Mutational analysis of an antibody Fv designed against a streptococcal 6-phosphogluconolactonase

Target sequence: MSQLLTFDISKRTFSSITLEHSSPSAIYPLKDKNLLFIEHTDYQFSPISFTIYNAETGEQVFHSLKELNPRPHYLEHVHQMDNRRLMIIFSDTLIIYDLQTKKITNKTSLSEDYVSGIWVNP

Starting Fv: VH: QVQLQQSGGGLVQPGGSMKIFCAASGFTFSDYYMDWVRQSPEKGLEWVAEIYTKEYDSETYYAESVKGRFTITRDDSKSRMSLQMNSLRAEDTGIYYCSGGAGIDEYWGQGTTVTVSS VL: DIQLTQTPLSLPVSLGDQASISCRSSQSLGRLSGNNYLHWYLQKPGQSPKLLIYKASNRYSGVPDRFSGSGSGTDFTLKISSVEAEDLGVYFCSQTYKDRTFGGGTKLEIK

Co-folded model of the target and the binder:
């Protein structure tokens, strides 16, 4: 059973959240301070899915990476572009994720074997 | 409790064929990625092949040294993985381990010896 | 293929000693996430390998805290703070940055 331990600084209290999917491997805060991007691992510790967790509402939205290239699926970058869109790069695949509809809206193959850096022009 | 039990193996002549097996118990086999890793004194530990879950269409991948000669398969209804080895060579001699994982869980079988010799 | 070079090949120790094992990769094993896809295994005589450390520094479930991993990029180290008899065997590093490859092993043995 996987747990996300949270601490409320103003109330000085702990709570724990049971994650719906096991094997979380990394947690990435997003520009919206209430949102966490949580990646989940497969055998060999490669990411195979992610969860968007909203700390304000408690909502967990899970996405499997089964429709991407299955090997390798390493998180290269996650960036919240604005109030609605995440840019996510898994290996050579760029994904735009819509936070409002909770769906992947674009999937683009990059021509590189891996990405070493990303800059997003405001 | 959790167990990967291997069977098969033994002596085979160069150019021959052999099939080895890995039977799982104590976990939901269909959720686990599975692979074969072999060990020899000359090459140490060497990954051989892997097979993904049904969620990934049970996709298979092979080390270059065995591609075209070995075939990995799984039968989720029997909780079993197999490795069909054809056109065997002396350098295929070794202890073959099955292993599998899901998330951060990882299990290994006990190993089975394959000897390719005249 | 990504090559992993372990040193030393043999490490004689007395029980209670600190032990340190190095693994060097032919290329960086780090991803933009900051994760390094280098793992450590122990193989005891007559047994299959068992995972100790994953992603450079994370102890696998049930592994004692005397084991620690460190390093990034191409250079990685496994340390055992106080060797016990159950720690004897052959240690392998392994990478999953691309495919799966293993180091040649380091035998931890009694002086």
């Amino acid at each position: 059973m996987s747990q996300l331990l949270t601490f409320d600084i103003s109330k000085r209290t702990f709570s724990s959240i049971t994650l719906e999917h096991s094997s979380p491997s990394a947690i990435y805060p997003l520009k919206d301070k209430n949102l966490l991007f949580i990646e989940h691992t497969d055998y060999q510790f490669s990411p195979i899915s992610f969860t968007i967790y909203n700390a304000e509402t408690g909502e967990q939205v899970f996405h499997s990476l089964k429709e991407l290239n299955p090997r390798p699926h390493y998180l290269e970058h996650v960036h919240q572009m604005d109030n609605r869109r995440l840019m996510i790069i898994f290996s050579d695949t760029l994904i735009i994720y819509d936070l409002q509809t909770k769906k992947i809206t674009n999937k683009t193959s990059l021509s590189e074997d891996y990405v070493s850096g990303i800059w997003v022009n405001p | 409790q959790v167990q990967l039990q291997q069977s098969g193996g033994g002596l085979v002549q160069p150019g021959g064929s052999m099939k080895i097996f890995c039977a799982a118990s104590g976990f939901t086999f269909s959720d686990y990625y599975m692979d074969w890793v072999r060990q020899s004194p000359e090459k140490g530990l060497e990954w051989v092949a892997e097979i993904y879950t049904k969620e990934y269409d049970s996709e298979t991948y092979y080390a270059e040294s065995v591609k075209g000669r070995f075939t990995i398969t799984r039968d989720d209804s029997k909780s079993r993985m197999s490795l069909q080895m054809n056109s065997l060579r002396a350098e295929d001699t070794g202890i073959y381990y099955c292993s599998g994982g899901a998330g951060i869980d990882e299990y290994w079988g006990q190993g089975t010896t394959v000897t390719v010799s005249s | 293929d990504i090559q992993l070079t372990q040193t030393p090949l043999s490490l004689p120790v007395s029980l209670g000693d600190q032990a340190s094992i190095s693994c060097r990769s032919s290329q960086s094993l780090g991803r933009l996430s900051g994760n390094n896809y280098l793992h450590w295994y122990l193989q005891k005589p007559g047994q299959s390998p068992k995972l100790l450390i994953y992603k450079a520094s994370n102890r696998y479930s049930g592994v004692p805290d005397r084991f620690s991993g460190s390093g990034s990029g191409t250079d990685f180290t496994l340390k055992i703070s106080s060797v016990e008899a159950e720690d004897l065997g052959v240690y392998f590093c392994s990478q999953t940055y691309k495919d799966r490859t293993f180091g040649g092993g380091t035998k931890l043995e009694i002086k």

The site centered on a target loop spanning D42 to F45, flanked by R71, Y74 and E76. The heavy chain covered Y43, the light chain surrounded F45 and Y74, and both reached Q44 and R71. Binder residues are prefixed H: (heavy) or L: (light), target residues are unprefixed, and numbering is sequential along each chain. All structures and binding effects were computed rather than measured. Each variant was built on and compared with the current lead, initially the starting Fv.

The first variant, H:E50Q with H:Y52D, ranked about level with the start, which remained the lead. H:E50 had formed a salt bridge with R71, and H:Y52 had packed against P70 and R71. The new glutamine hydrogen-bonded to Q44 and R71, while the aspartate took over the salt bridge. Relocating the negative charge probably offset its removal.

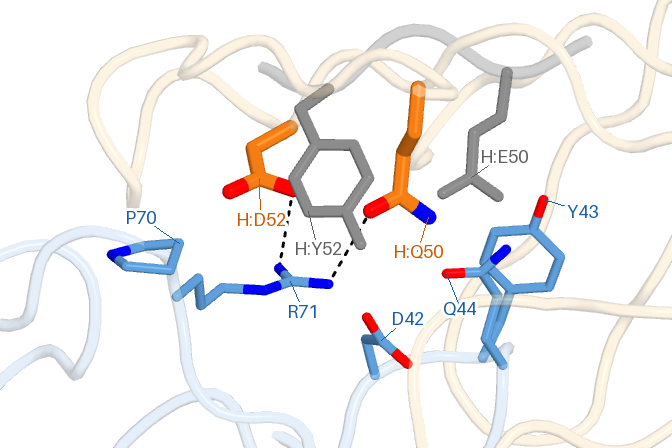
H:E50Q and H:Y52D near Q44, P70 and R71, with old side chains gray, new ones orange and target residues blue. These views use one predicted model apiece and draw its polar contacts as dashes; some don't hold up in repeat predictions, and the text doesn't count them.

Combining H:G100D with L:T96R was predicted to be harmful. H:G100 had only grazed Y43, whereas L:T96 had packed against Q44 and hydrogen-bonded to its backbone and to Y74. The variant had no reliable pose, but either larger, charged residue may have crowded the interface.

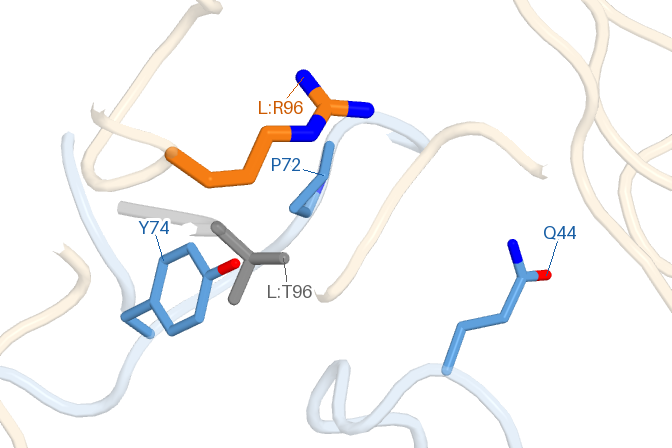
L:T96R with Q44, P72 and Y74.

With H:E106A and L:Y54R, predicted affinity fell. H:E106 in CDR-H3 had rested against Y43, and framework residue L:Y54 against F45. No dependable complex emerged. Poorer cover for these two target rings is a plausible cause, although the mutations were not separated.

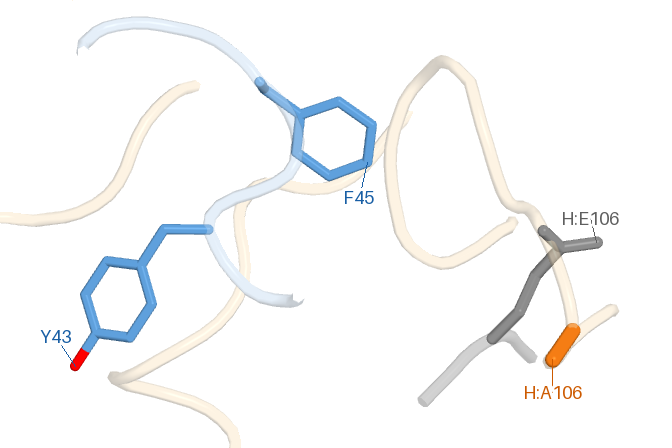
H:E106A with Y43 and F45.

L:T96D alone underperformed in silico, and its binding mode was uncertain. Aspartate lacks the hydroxyl and methyl groups of threonine and is costly to bury. Together with the arginine variant, this suggested that the CDR-L3 position against Q44 suits a small, neutral side chain.

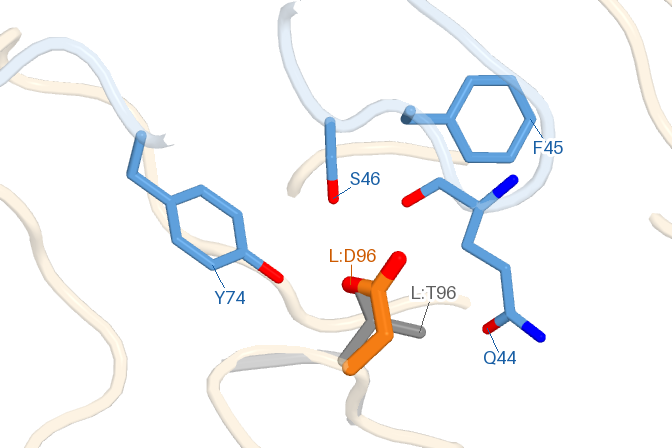
L:T96D laid onto the earlier design's pose, with Q44, F45 and Y74.

The H:Y52P and H:G103T pair ranked worse and could not be placed confidently. Proline removed the ring that had met P70 and R71, and may have strained CDR-H2. Threonine added bulk where glycine had lightly touched S23, D42, Y43 and F45. Either could have been responsible.

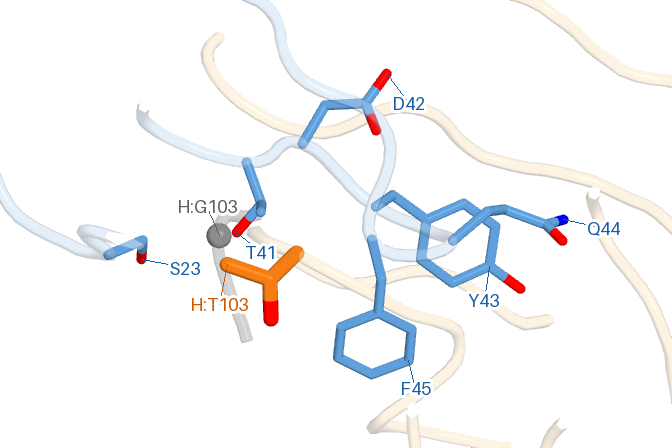
H:G103T laid onto the earlier design's pose, with S23, D42, Y43 and F45.

H:E55T together with L:R31K was predicted to be harmless and was not retained. H:E55 had scarcely reached K66, and its replacement packed against F62. L:R31 had packed on Y74 and formed a salt bridge with E76, but lysine made no stable contact. Gain and loss may have canceled, or neither mattered much.

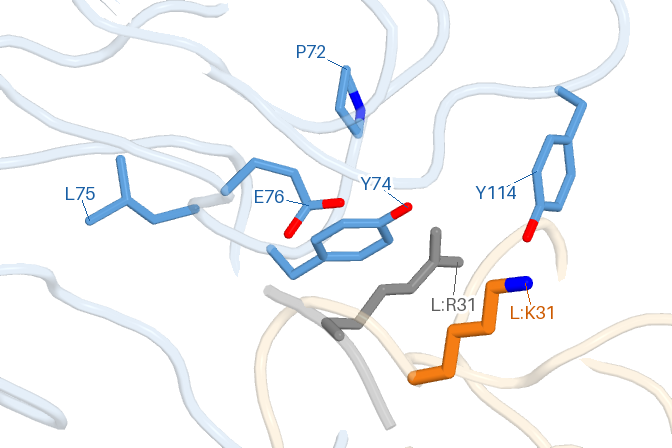
L:R31K with Y74, E76 and Y114.

H:G103S by itself gave a poorer predicted binder, with no trustworthy pose. Both serine and threonine variants at this CDR-H3 position had now fared worse, suggesting that there is little room beside the D42 to F45 loop, or that the backbone needs the flexibility of glycine.

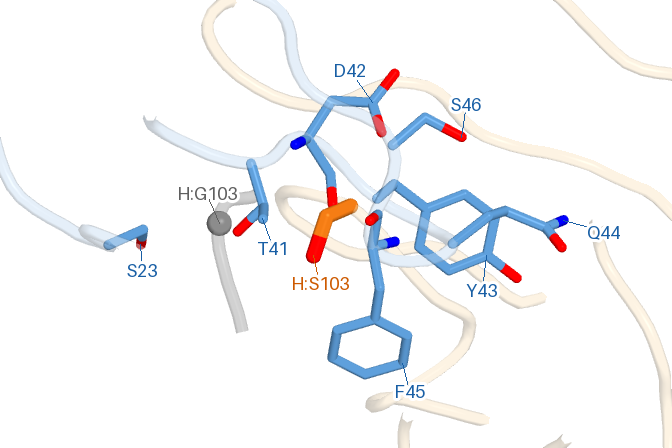
H:G103S laid onto the earlier design's pose, with S23, D42, Y43 and F45.

Predicted affinity dropped with H:E50M and H:A102P, and the complex was not modeled reliably. Methionine could offer R71 neither a salt bridge nor the hydrogen bond that glutamine had supplied. Proline, replacing an alanine that skimmed S23 and Y43, might also have distorted CDR-H3.

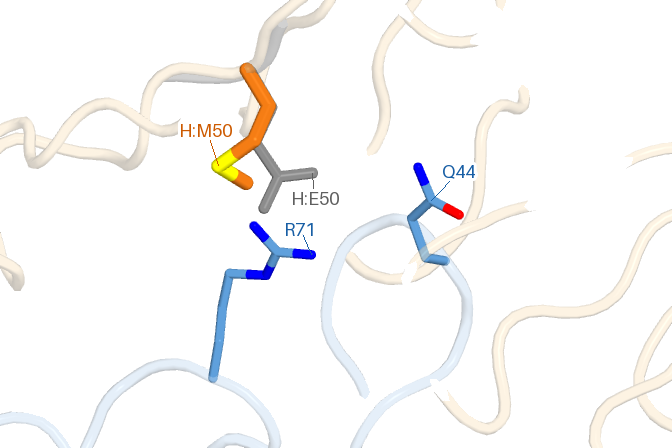
H:E50M laid onto the earlier design's pose, with Q44 and R71.

L:S33G, in CDR-L1, was predicted to be helpful and became the current lead. Serine had only brushed Y28, and glycine only brushed E76, but the pose shifted. H:Y52 gained a hydrogen bond to R71, L:R31 packed against E76 and L:L32 against I118, while L:T96 lost its backbone hydrogen bond to Y74. The benefit was probably indirect, with a more flexible loop letting the Fv settle differently.

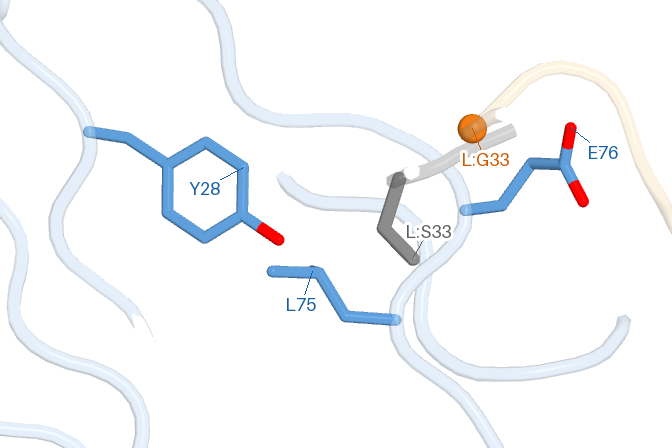
L:S33G with Y28, L75 and E76.

A variant carrying H:G101W and L:R31S ranked far worse. H:G101 had been in marginal contact with Y43, while L:R31 had hydrogen-bonded to Y74 and packed on Y74 and E76. No credible pose was obtained. Tryptophan may not have fitted, and serine was probably too short to replace the contacts of arginine.

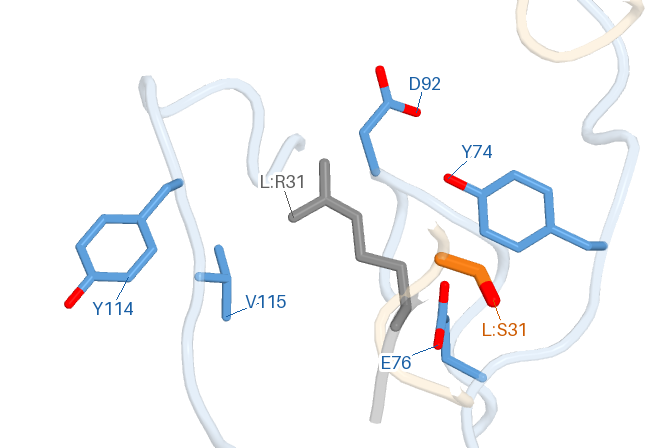
L:R31S with Y74, E76 and Y114.

L:Y37F with L:Y97V outperformed the current lead by a wide margin in silico, and both were carried forward. L:Y37 had packed on F45 and Y74, and L:Y97 had both packed on and hydrogen-bonded to Y74. Phenylalanine and valine each kept the packing on Y74. Elsewhere, H:Y33 gained a hydrogen bond to S23, H:E55 gained one to the S22 backbone, and H:Y52 met D42, although L:L32 left S116. Smaller, nonpolar neighbors for Y74 may have allowed better seating of the heavy chain, but neither mutation can be credited alone.

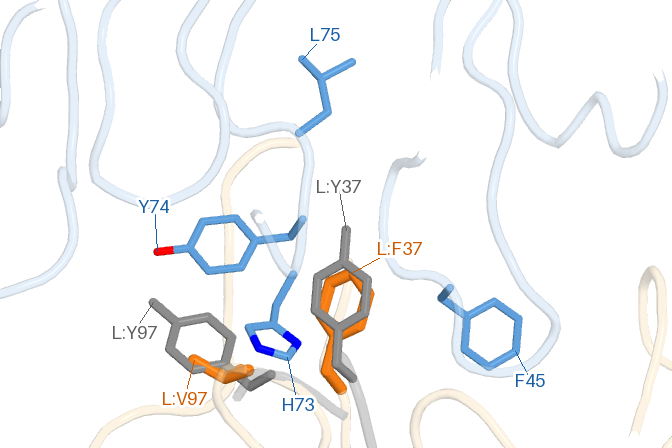
L:Y37F and L:Y97V with F45, H73 and Y74.

Introducing H:E59K and L:R31Y lowered predicted affinity sharply. H:E59 had lain against K66; lysine hydrogen-bonded to its backbone but brought a like charge. Tyrosine packed on Y74 and E76, without the arginine's hydrogen bond to Y74 or contact with Y114. The pose moved, and heavy-chain contacts with S23, D42 and Y43 were lost, so the damage apparently spread beyond the mutated positions.

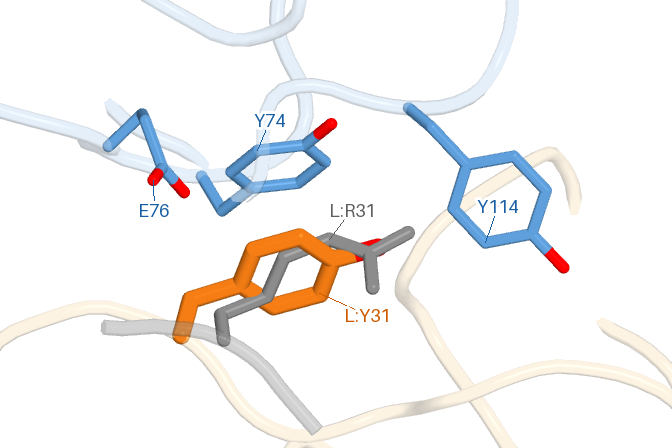
L:R31Y with Y74, E76 and Y114.

H:Y33F plus L:L32G yielded a better predicted binder, which became the current lead. In CDR-H1, phenylalanine kept the packing on D42, Y43 and I48 and exchanged the hydrogen bond to S23 for packing. In CDR-L1, leucine had leaned on E76, whereas glycine hydrogen-bonded to it through its backbone. That polar partner may suit a carboxylate better, though the two contributions were not isolated.

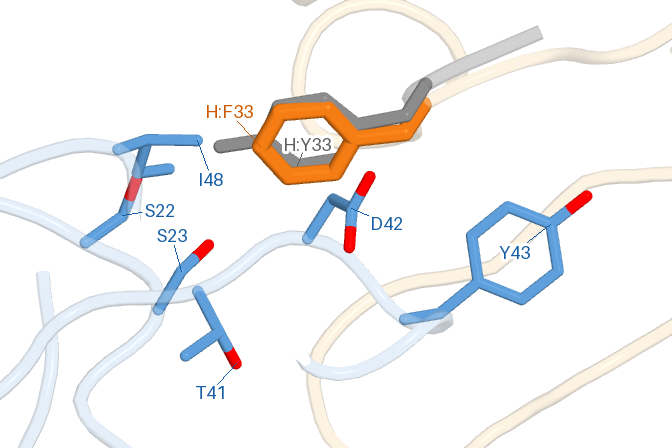
H:Y33F with S23, D42, Y43 and I48.

H:A102L left the ranking essentially unchanged and was not kept. Alanine had just touched Y43, and leucine packed on S23. This position evidently had room, but a greasy side chain against a small polar residue seemed to add little.

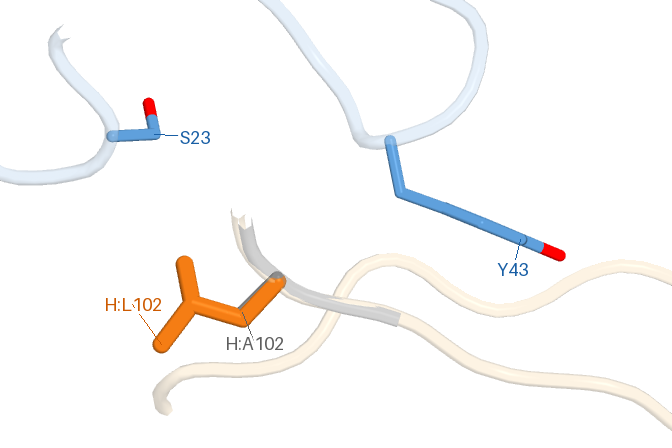
H:A102L with S23 and Y43.

L:G33Q was predicted to be harmless, and the lead stood. Neither glycine nor glutamine held a steady target contact. Glycine was therefore apparently not required in this background, and flexibility alone may not explain the earlier gain from replacing serine.

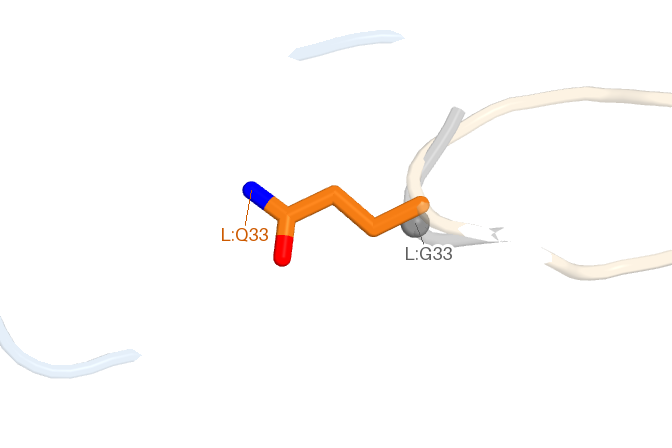
L:G33Q, with no target residue close enough to be drawn.

The best design carried H:Y33F, L:L32G, L:S33G, L:Y37F and L:Y97V. It ranked far better than the start, and its interface was predicted with confidence.

Final Fv: VH: QVQLQQSGGGLVQPGGSMKIFCAASGFTFSDYFMDWVRQSPEKGLEWVAEIYTKEYDSETYYAESVKGRFTITRDDSKSRMSLQMNSLRAEDTGIYYCSGGAGIDEYWGQGTTVTVSS VL: DIQLTQTPLSLPVSLGDQASISCRSSQSLGRGGGNNFLHWYLQKPGQSPKLLIYKASNRYSGVPDRFSGSGSGTDFTLKISSVEAEDLGVYFCSQTVKDRTFGGGTKLEIK

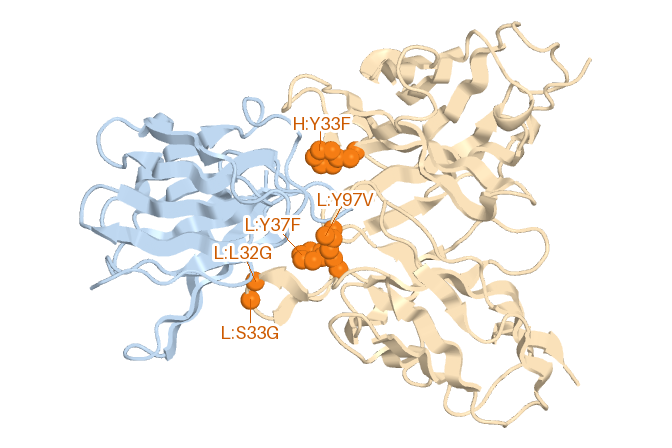
The final complex, with the target pale blue, the binder pale orange and side chains that differ from the start as orange spheres.

Overall, the predictions favored nonpolar packing around the target's aromatic residues: H:F33 on Y43, L:F37 and L:Y54 on F45, and L:F37 and L:V97 on Y74. Polar partners completed the modeled interface, with H:D35 and H:S99 bonding to Y43, L:R100 to Q44, L:R31 to Y74, the L:G32 backbone to E76 and H:E55 to H21 and S22. Acidic residues met the basic ones, H:E50 at R71 and H:D57 and H:E59 at K66. The clearest changes to avoid were a charge at L:T96 and a side chain at H:G103. On the weaker evidence of paired mutations, the predictions also disfavored enlarging H:G100 or H:G101, placing proline at H:Y52 or H:A102, stripping contacts from Y43, F45 or Y74, leaving R71 without an acidic partner, and putting a positive charge against K66.